Researcher: The target is an HTH arsR-type domain-containing protein from Gammaproteobacteria: MLSPLTFFKCLAEDTRLKSLLLISLHKELCVCDLQSALQLSQPKVSRHLADLRKCNLLSDERRGKWVYYRLHPELPAWAQEIIATAARHNSEFLAGCQQQLTACSSCES

The starting nanobody, numbered sequentially along its chain, is: QLQLVESGGGLVQAGGSMRLSCAASRNIEYLLMGWHRQAPGKQRELVAKIFLDAADYADSVKGRFTISRDNTKNTVYLQMNSLKVEDTAVYYCAAAETIHRWDYWGQGTQVTVSS

Modelled complex:
């Protein structure tokens, strides 16, 4: 079960927080989407996604050869509400990432 | 489950301006919205897309076209300035639940640019 302490500790890092908020807004993203948005290498993005999965904040689903990440389906309502509020009310924090992500055509790496 | 209806197309002289509208049947605030076009004999191409305040454009229209939206009216716009004959196409409004595919499409509106 996700504790508030674990929740906030896992998100007290710039890349993990941005990754989670972007996934919340776009419903699902692949590693290559996040590489574009964050301007980071695939190994670095994959490591952060793995950390978020260990915290039970994300789940992944393989569809063919691609892995898609979503918010964990069993997130408690209080956590879902915090994530949604943070994502929707902090557009400046995400603005550069959103511009890079919108410029990307697809998850084709 | 989402209907999109384009309007505003027609005949315009080269160098002129035109605004297309796309009315959606429900709230579009957290959808990826876009305009595509298809000229006769060509493949459909993305012209512009917008998510929240982030917009992107095809190189061929950058600086001339502006995508915008009004969430209170569930409407997306394409302002087209400095129109060229090569902009002649059927323009389609589209929406996506995720960035990986366009889920919903309008019927299209014809834009014809005469020299």
């Amino acid at each position: 079960m996700l504790s508030p302490l674990t929740f906030f500790k896992c998100l007290a890092e710039d890349t993990r927080l941005k990754s989670l908020l972007l996934i919340s807004l776009h419903k699902e993203l692949c590693v290559c989407d996040l590489q574009s948005a964050l301007q980071l290498s695939q190994p670095k993005v994959s490591r952060h996604l793995a950390d978020l999965r260990k915290c039970n904040l994300l789940s992944d689903e393989r569809r063919g050869k691609w892995v898609y990440y979503r918010l964990h389906p069993e997130l408690p309502a209080w956590a879902q509400e915090i994530i949604a509020t943070a994502a929707r009310h902090n557009s400046e924090f995400l603005a550069g990432c959103q511009q890079q992500l919108t410029a990307c055509s697809s998850c084709e790496s | 489950q989402l209907q999109l209806v384009e309007s505003g197309g027609g005949l315009v002289q080269a160098g002129g301006s035109m605004r297309l509208s796309c009315a959606a049947s429900r709230n579009i605030e957290y959808l990826l919205m876009g305009w595509h076009r298809q000229a006769p004999g060509k493949q459909r191409e993305l012209v512009a897309k917008i998510f929240l305040d982030a917009a992107d454009y095809a190189d061929s229209v950058k600086g001339r076209f502006t995508i915008s939206r009004d969430n209170t009216k569930n409407t997306v716009y394409l302002q087209m300035n400095s129109l060229k004959v090569e902009d002649t196409a059927v323009y389609y409004c589209a929406a996506a639940e995720t960035i990986h595919r366009w889920d919903y499409w309008g019927q299209g509106t014809q834009v014809t640019v005469s020299s």

Modeller: All the structures and binding outcomes here are computed predictions, and none is a measurement.

Researcher: The first step pairs two nanobody edits, Asp56 to Tyr in CDR2 and Ile99 to Asn in CDR3. What happens?

Modeller: Predicted binding is weaker, so the starting design remains our reference, the best so far. In it, Asp56 rests against target Thr102 and Ala103, while Ile99 sits among target His26, Leu29, Asp33 and Leu101. The variant has no reliable placement. Putting a polar amide between two leucines may be costly, but this step cannot separate the edits.

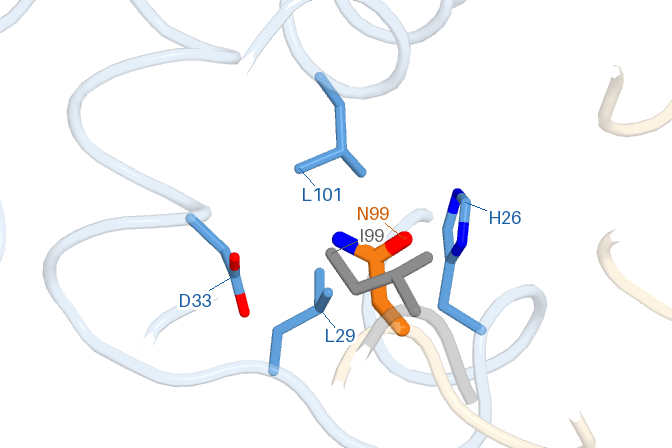
Ile99 to Asn, with the old side chain in gray, the new one in orange, and target His26, Leu29, Asp33 and Leu101 in blue. Here and below, any dashes link polar atoms that lie close in one sampled model; a bond that most other predictions lack is treated as absent in the text.

Researcher: What about Tyr30 to Asp, in CDR1?

Modeller: That is predicted to bind worse, and is dropped. Tyr30 lies against target Leu25 and Arg88, and the model cannot settle on a pose with Asp. A negative charge might seem to suit arginine, but the short carboxylate probably cannot replace the broad surface of the ring.

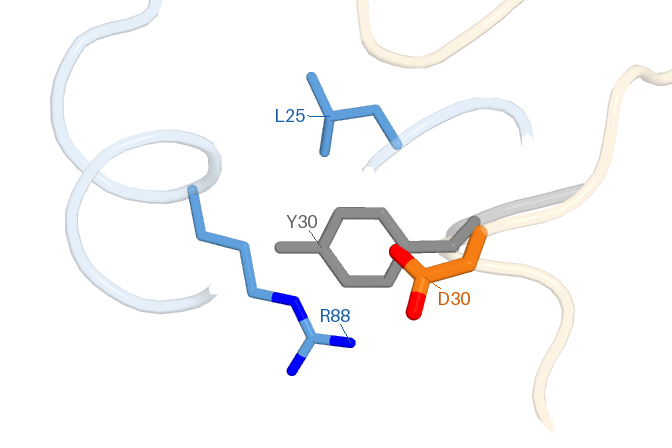
Tyr30 to Asp, overlaid on the reference pose beside target Leu25 and Arg88.

Researcher: And Ile99 to Leu?

Modeller: Predicted binding is stronger, and this becomes the reference. Leu99 keeps the contacts with target His26, Leu29 and Leu101 and no longer touches Asp33. Leucine is the same size as isoleucine but branches farther from the backbone, which may fit this largely hydrophobic patch better.

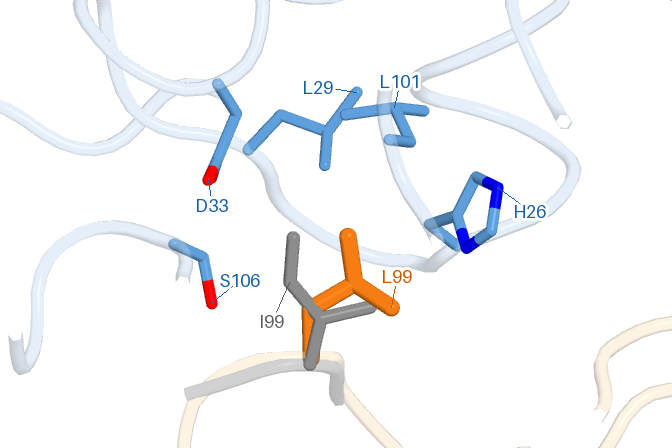
Ile99 to Leu among target His26, Leu29, Asp33, Leu101 and Ser106.

Researcher: With Leu99 carried forward, what does the neighbouring edit Thr98 to Asn do?

Modeller: The design is much less likely to bind, by the model, so Thr98 stays. It leans on Glu28 in a target loop, while the Asn variant has no dependable pose. Both side chains are polar, so threonine's methyl group or its influence on the shape of CDR3 may be what matters.

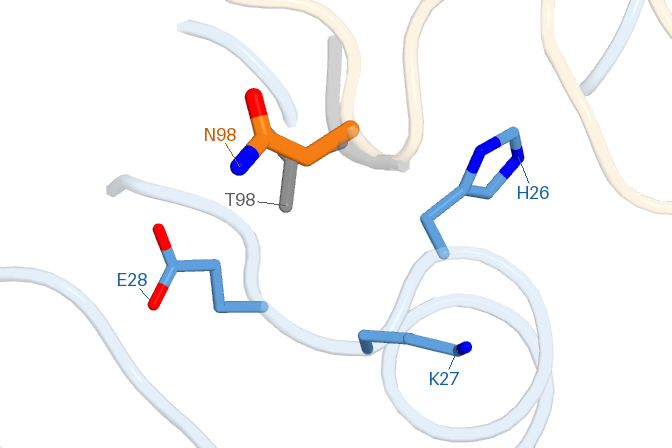
Thr98 to Asn near target His26, Lys27 and Glu28.

Researcher: How does Leu99 to Tyr fare?

Modeller: It is expected to hurt badly, and Leu99 is kept. With Tyr, the model no longer places the nanobody with confidence. The space that leucine fills between target His26, Leu29 and Leu101 may be too tight for a long, rigid ring with a polar tip.

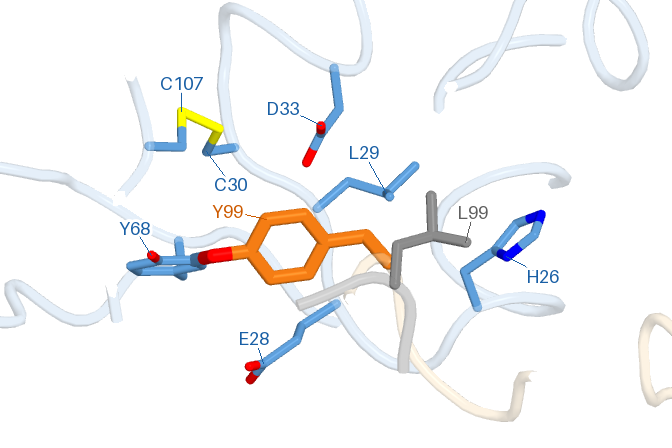
Leu99 to Tyr, with target residues including His26, Leu29, Asp33 and Tyr68.

Researcher: Suppose Phe51 to Ser, in CDR2, comes together with Thr98 to Pro.

Modeller: Predicted binding is far weaker, and neither edit is retained. In the reference, Phe51 contacts target Leu25, His26 and Gln98, and Thr98 meets target Glu28. The variant's pose is uncertain. Serine removes a large hydrophobic surface and proline restricts the backbone, so either or both could be responsible.

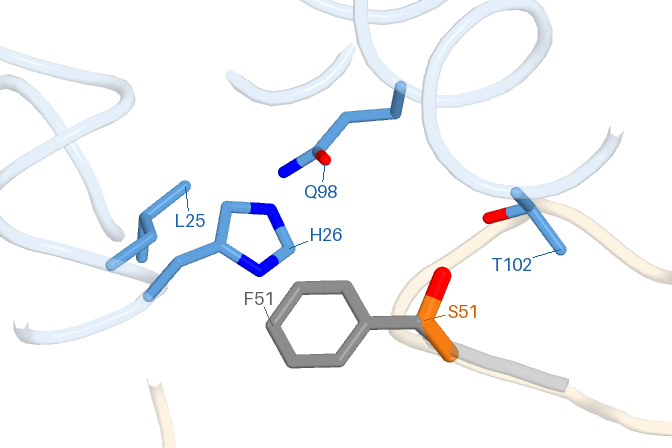
Phe51 to Ser, superimposed on the reference pose with target Leu25, His26, Gln98 and Thr102.

Researcher: What comes of His100 to Leu, in CDR3?

Modeller: That is predicted to bind much worse, leaving the reference unchanged. His100 hydrogen-bonds to target Glu28 and Asp33 and lies against Glu28 and Tyr68. Leucine's side chain cannot form those bonds, which may explain why no trustworthy pose emerges.

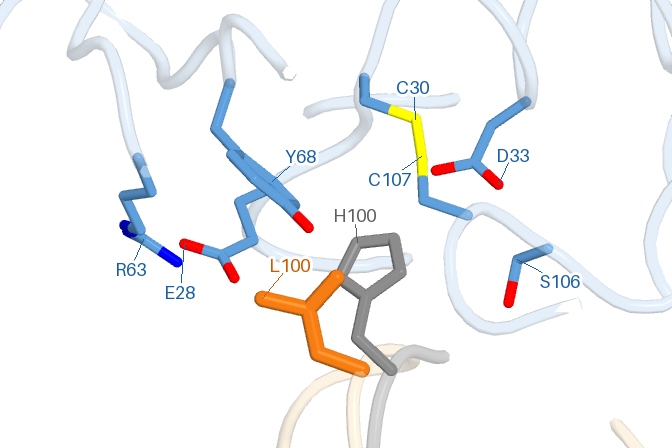
His100 to Leu on the reference pose, with target residues including Glu28, Asp33 and Tyr68.

Researcher: And His100 to Met?

Modeller: Predicted binding is again far weaker, so His100 stays. Methionine is more flexible than leucine, yet this variant also lacks a reliable placement. Neither side chain can donate a hydrogen bond to target Glu28 or Asp33, suggesting that hydrophobic bulk is not enough at this acidic spot.

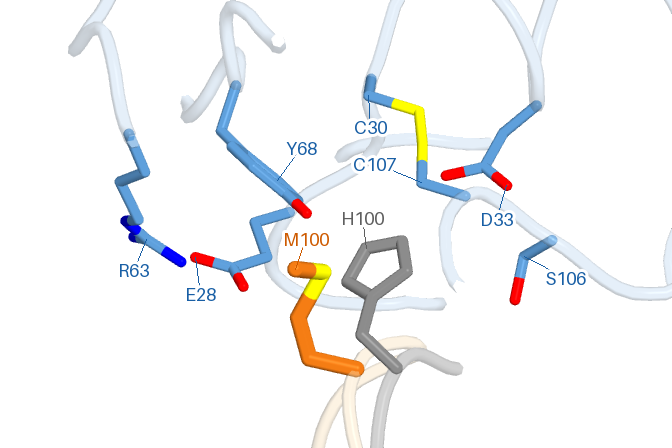
His100 to Met on the reference pose, with target residues including Glu28, Asp33 and Tyr68.

Researcher: What if Tyr30 to Phe is paired with Leu99 to Ile?

Modeller: The pair is expected to hurt a great deal and is discarded. Phe removes the hydroxyl from the ring beside target Leu25 and Arg88, while Ile undoes the earlier gain near target His26, Leu29 and Leu101. The new contacts are uncertain. The reversal probably contributes, so the loss cannot be pinned on the hydroxyl alone.

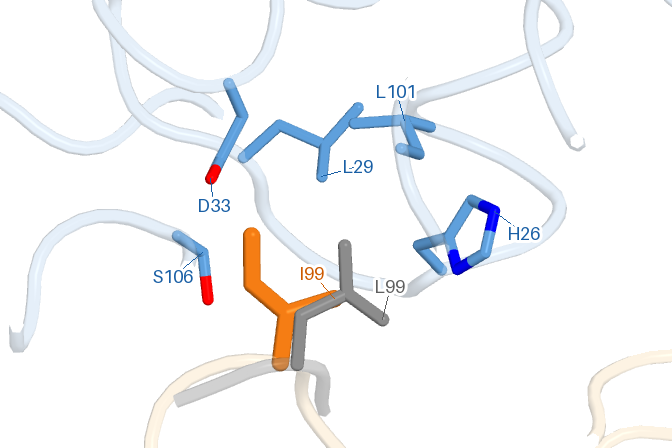
Leu99 to Ile, overlaid on the reference pose among target His26, Leu29, Asp33, Leu101 and Ser106.

Researcher: How about two CDR3 edits, Glu97 to Ala and His100 to Met?

Modeller: By the model, this design is far less likely to bind, and the reference stands. Ala cannot make Glu97's salt bridge with target Lys27, Met gives up histidine's hydrogen bonds, and no clear pose results. Since Met100 is already very damaging alone, this says little about the cost of Ala97.

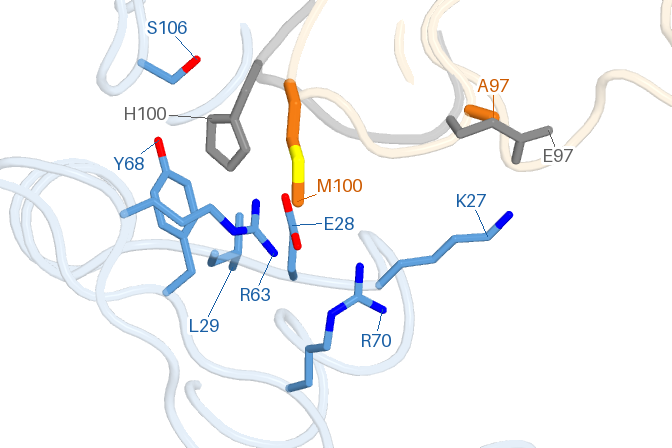
Glu97 to Ala and His100 to Met on the reference pose, with target residues including Lys27, Glu28 and Tyr68.

Researcher: Back in CDR2, what does Ala55 to Pro do?

Modeller: It makes predicted binding much weaker and is not kept. Ala55 hydrogen-bonds to target Gln99 through its backbone. Proline has no backbone NH and limits the shapes a loop can take, so it may disrupt that bond, though the variant's pose is too uncertain to show this.

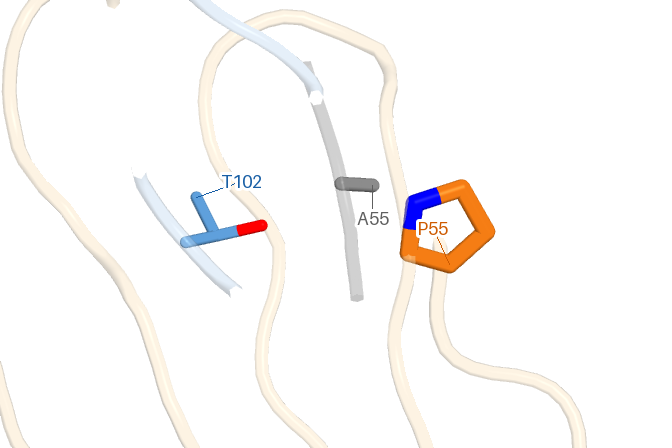
Ala55 to Pro near target Thr102.

Researcher: And Ala54 to Gln together with Ala55 to Phe?

Modeller: That is predicted to bind far worse, so both alanines remain. In the reference, Ala54 tucks against Gln98, Gln99 and Thr102 on a target helix, next to Ala55's backbone bond. The variant cannot be placed reliably. Larger side chains may crowd this close approach, but neither edit is isolated.

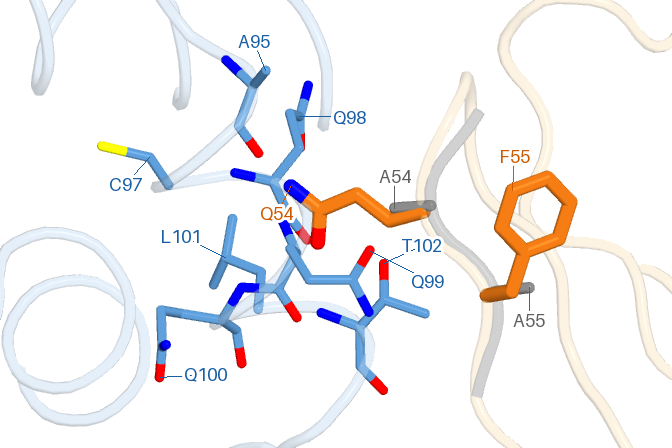
Ala54 to Gln and Ala55 to Phe on the reference pose, with target residues including Gln98, Gln99 and Thr102.

Researcher: What is the effect of Asp56 to Gln?

Modeller: Predicted binding is weaker, and the reference holds. Where Asp56 rests on target Thr102 and Ala103, Gln56 hydrogen-bonds to the backbone of target Gln99 and Leu101. Elsewhere, the nanobody's Lys49 loses both its packing against target Thr102 and its hydrogen bond to that residue's backbone. The nanobody's His100 gains contact with target Asp33, Ala103 and Cys104 but loses its hydrogen bond to Glu28. The new interactions apparently do not repay the lost ones, so an edit has to be judged across the whole interface.

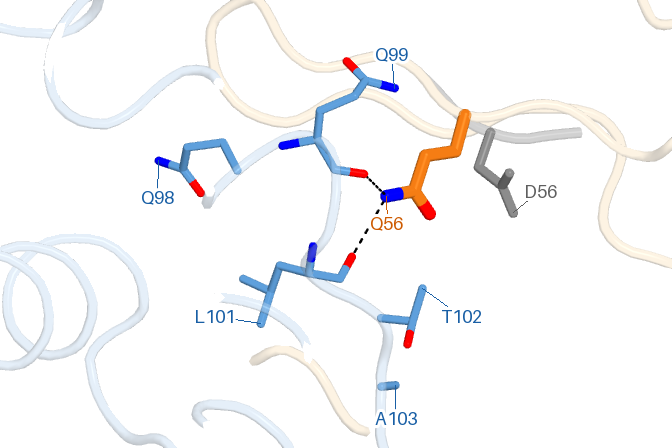
Asp56 to Gln beside target Gln98, Gln99, Leu101, Thr102 and Ala103.

Researcher: How does Glu97 to Tyr turn out?

Modeller: It is expected to hurt severely, and Glu97 stays. Neutral tyrosine cannot replace the salt bridge with target Lys27, and the model finds no convincing pose. The lost charge is a plausible cause, although the added bulk could also matter.

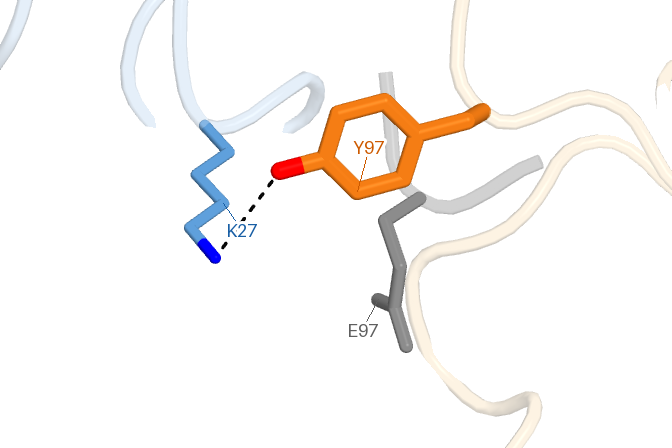
Glu97 to Tyr beside target Lys27.

Researcher: What about Tyr30 to Leu?

Modeller: The design is much less likely to bind, by the model, so Tyr30 is retained. Leucine is hydrophobic but lacks the flat ring and hydroxyl that tyrosine brings to target Leu25 and Arg88. The variant's contacts are unresolved, but hydrophobicity alone seems insufficient here.

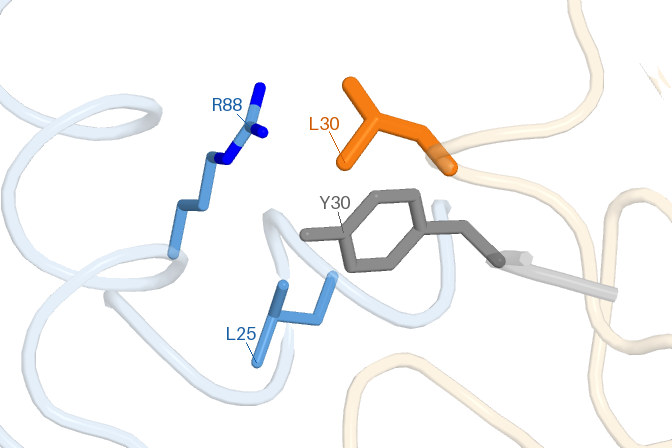
Tyr30 to Leu beside target Leu25 and Arg88.

Researcher: And Ala55 to Val combined with Asp56 to Tyr?

Modeller: Predicted binding is far stronger, and both edits enter the reference. Val55 keeps the backbone hydrogen bond to target Gln99, and Tyr56 lies on target Thr102 and Ala103, as Asp does. The partners are unchanged, so the contacts alone do not explain the gain. Valine may steady the loop, and tyrosine may cover the helix better than a charged side chain, but the credit belongs to the pair. Tyr56 also appears in the unfavorable first step, which casts suspicion on Asn99 there without proving it responsible.

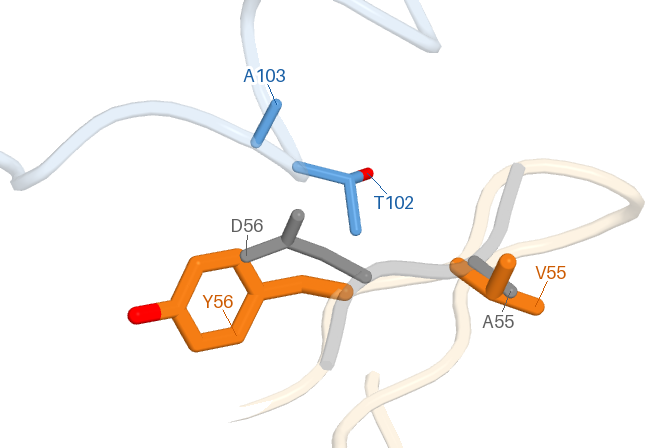
Ala55 to Val and Asp56 to Tyr beside target Thr102 and Ala103.

Researcher: Which design comes out best overall?

Modeller: The one carrying Ala55 to Val, Asp56 to Tyr and Ile99 to Leu. It is predicted to bind far better than the start, with moderate confidence in the modelled interface. Its sequence is: QLQLVESGGGLVQAGGSMRLSCAASRNIEYLLMGWHRQAPGKQRELVAKIFLDAVYYADSVKGRFTISRDNTKNTVYLQMNSLKVEDTAVYYCAAAETLHRWDYWGQGTQVTVSS

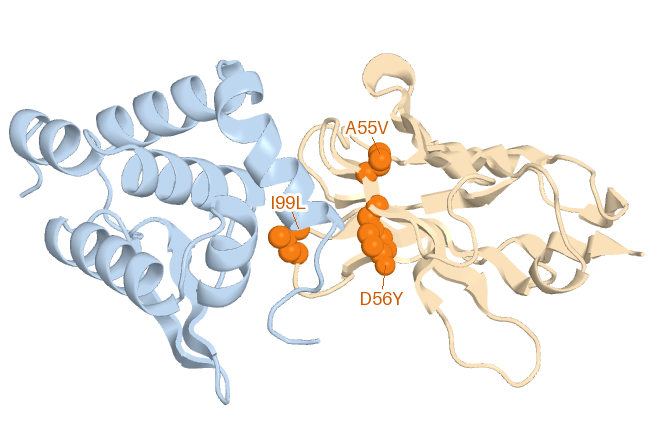
The whole final complex, with the target in pale blue, the nanobody in pale orange, and its changed side chains Val55, Tyr56 and Leu99 as orange spheres.

Researcher: So what does this target want from a binder?

Modeller: The predictions favor a CDR3 that matches the mixed chemistry in and around the target's Lys27 to Leu29 loop. That means acidic Glu97 opposite target Lys27, Thr98 against target Glu28, aliphatic Leu99 among target His26, Leu29 and Leu101, and His100 hydrogen-bonding to target Glu28 and Asp33.

Outside CDR3, they favor the aromatic Tyr30 and Phe51 around target Leu25, though Phe51 is only changed as part of a pair. Along the target helix from Gln98 to Ala103, they favor a small Ala54 and the combination of Val55 and Tyr56, with the backbone bond to target Gln99 intact. The nanobody's Lys49 still touches target Thr102 in the best design, but without its hydrogen bond.

The predictions argue against Asp or Leu at binder position 30, Pro at 55, Gln at 56, Tyr at 97 or 99, Asn at 98, Leu or Met at 100, and bulky residues at 54 and 55 together. They favor refining the hydrophobic fit while preserving the salt bridge and hydrogen bonds of CDR3.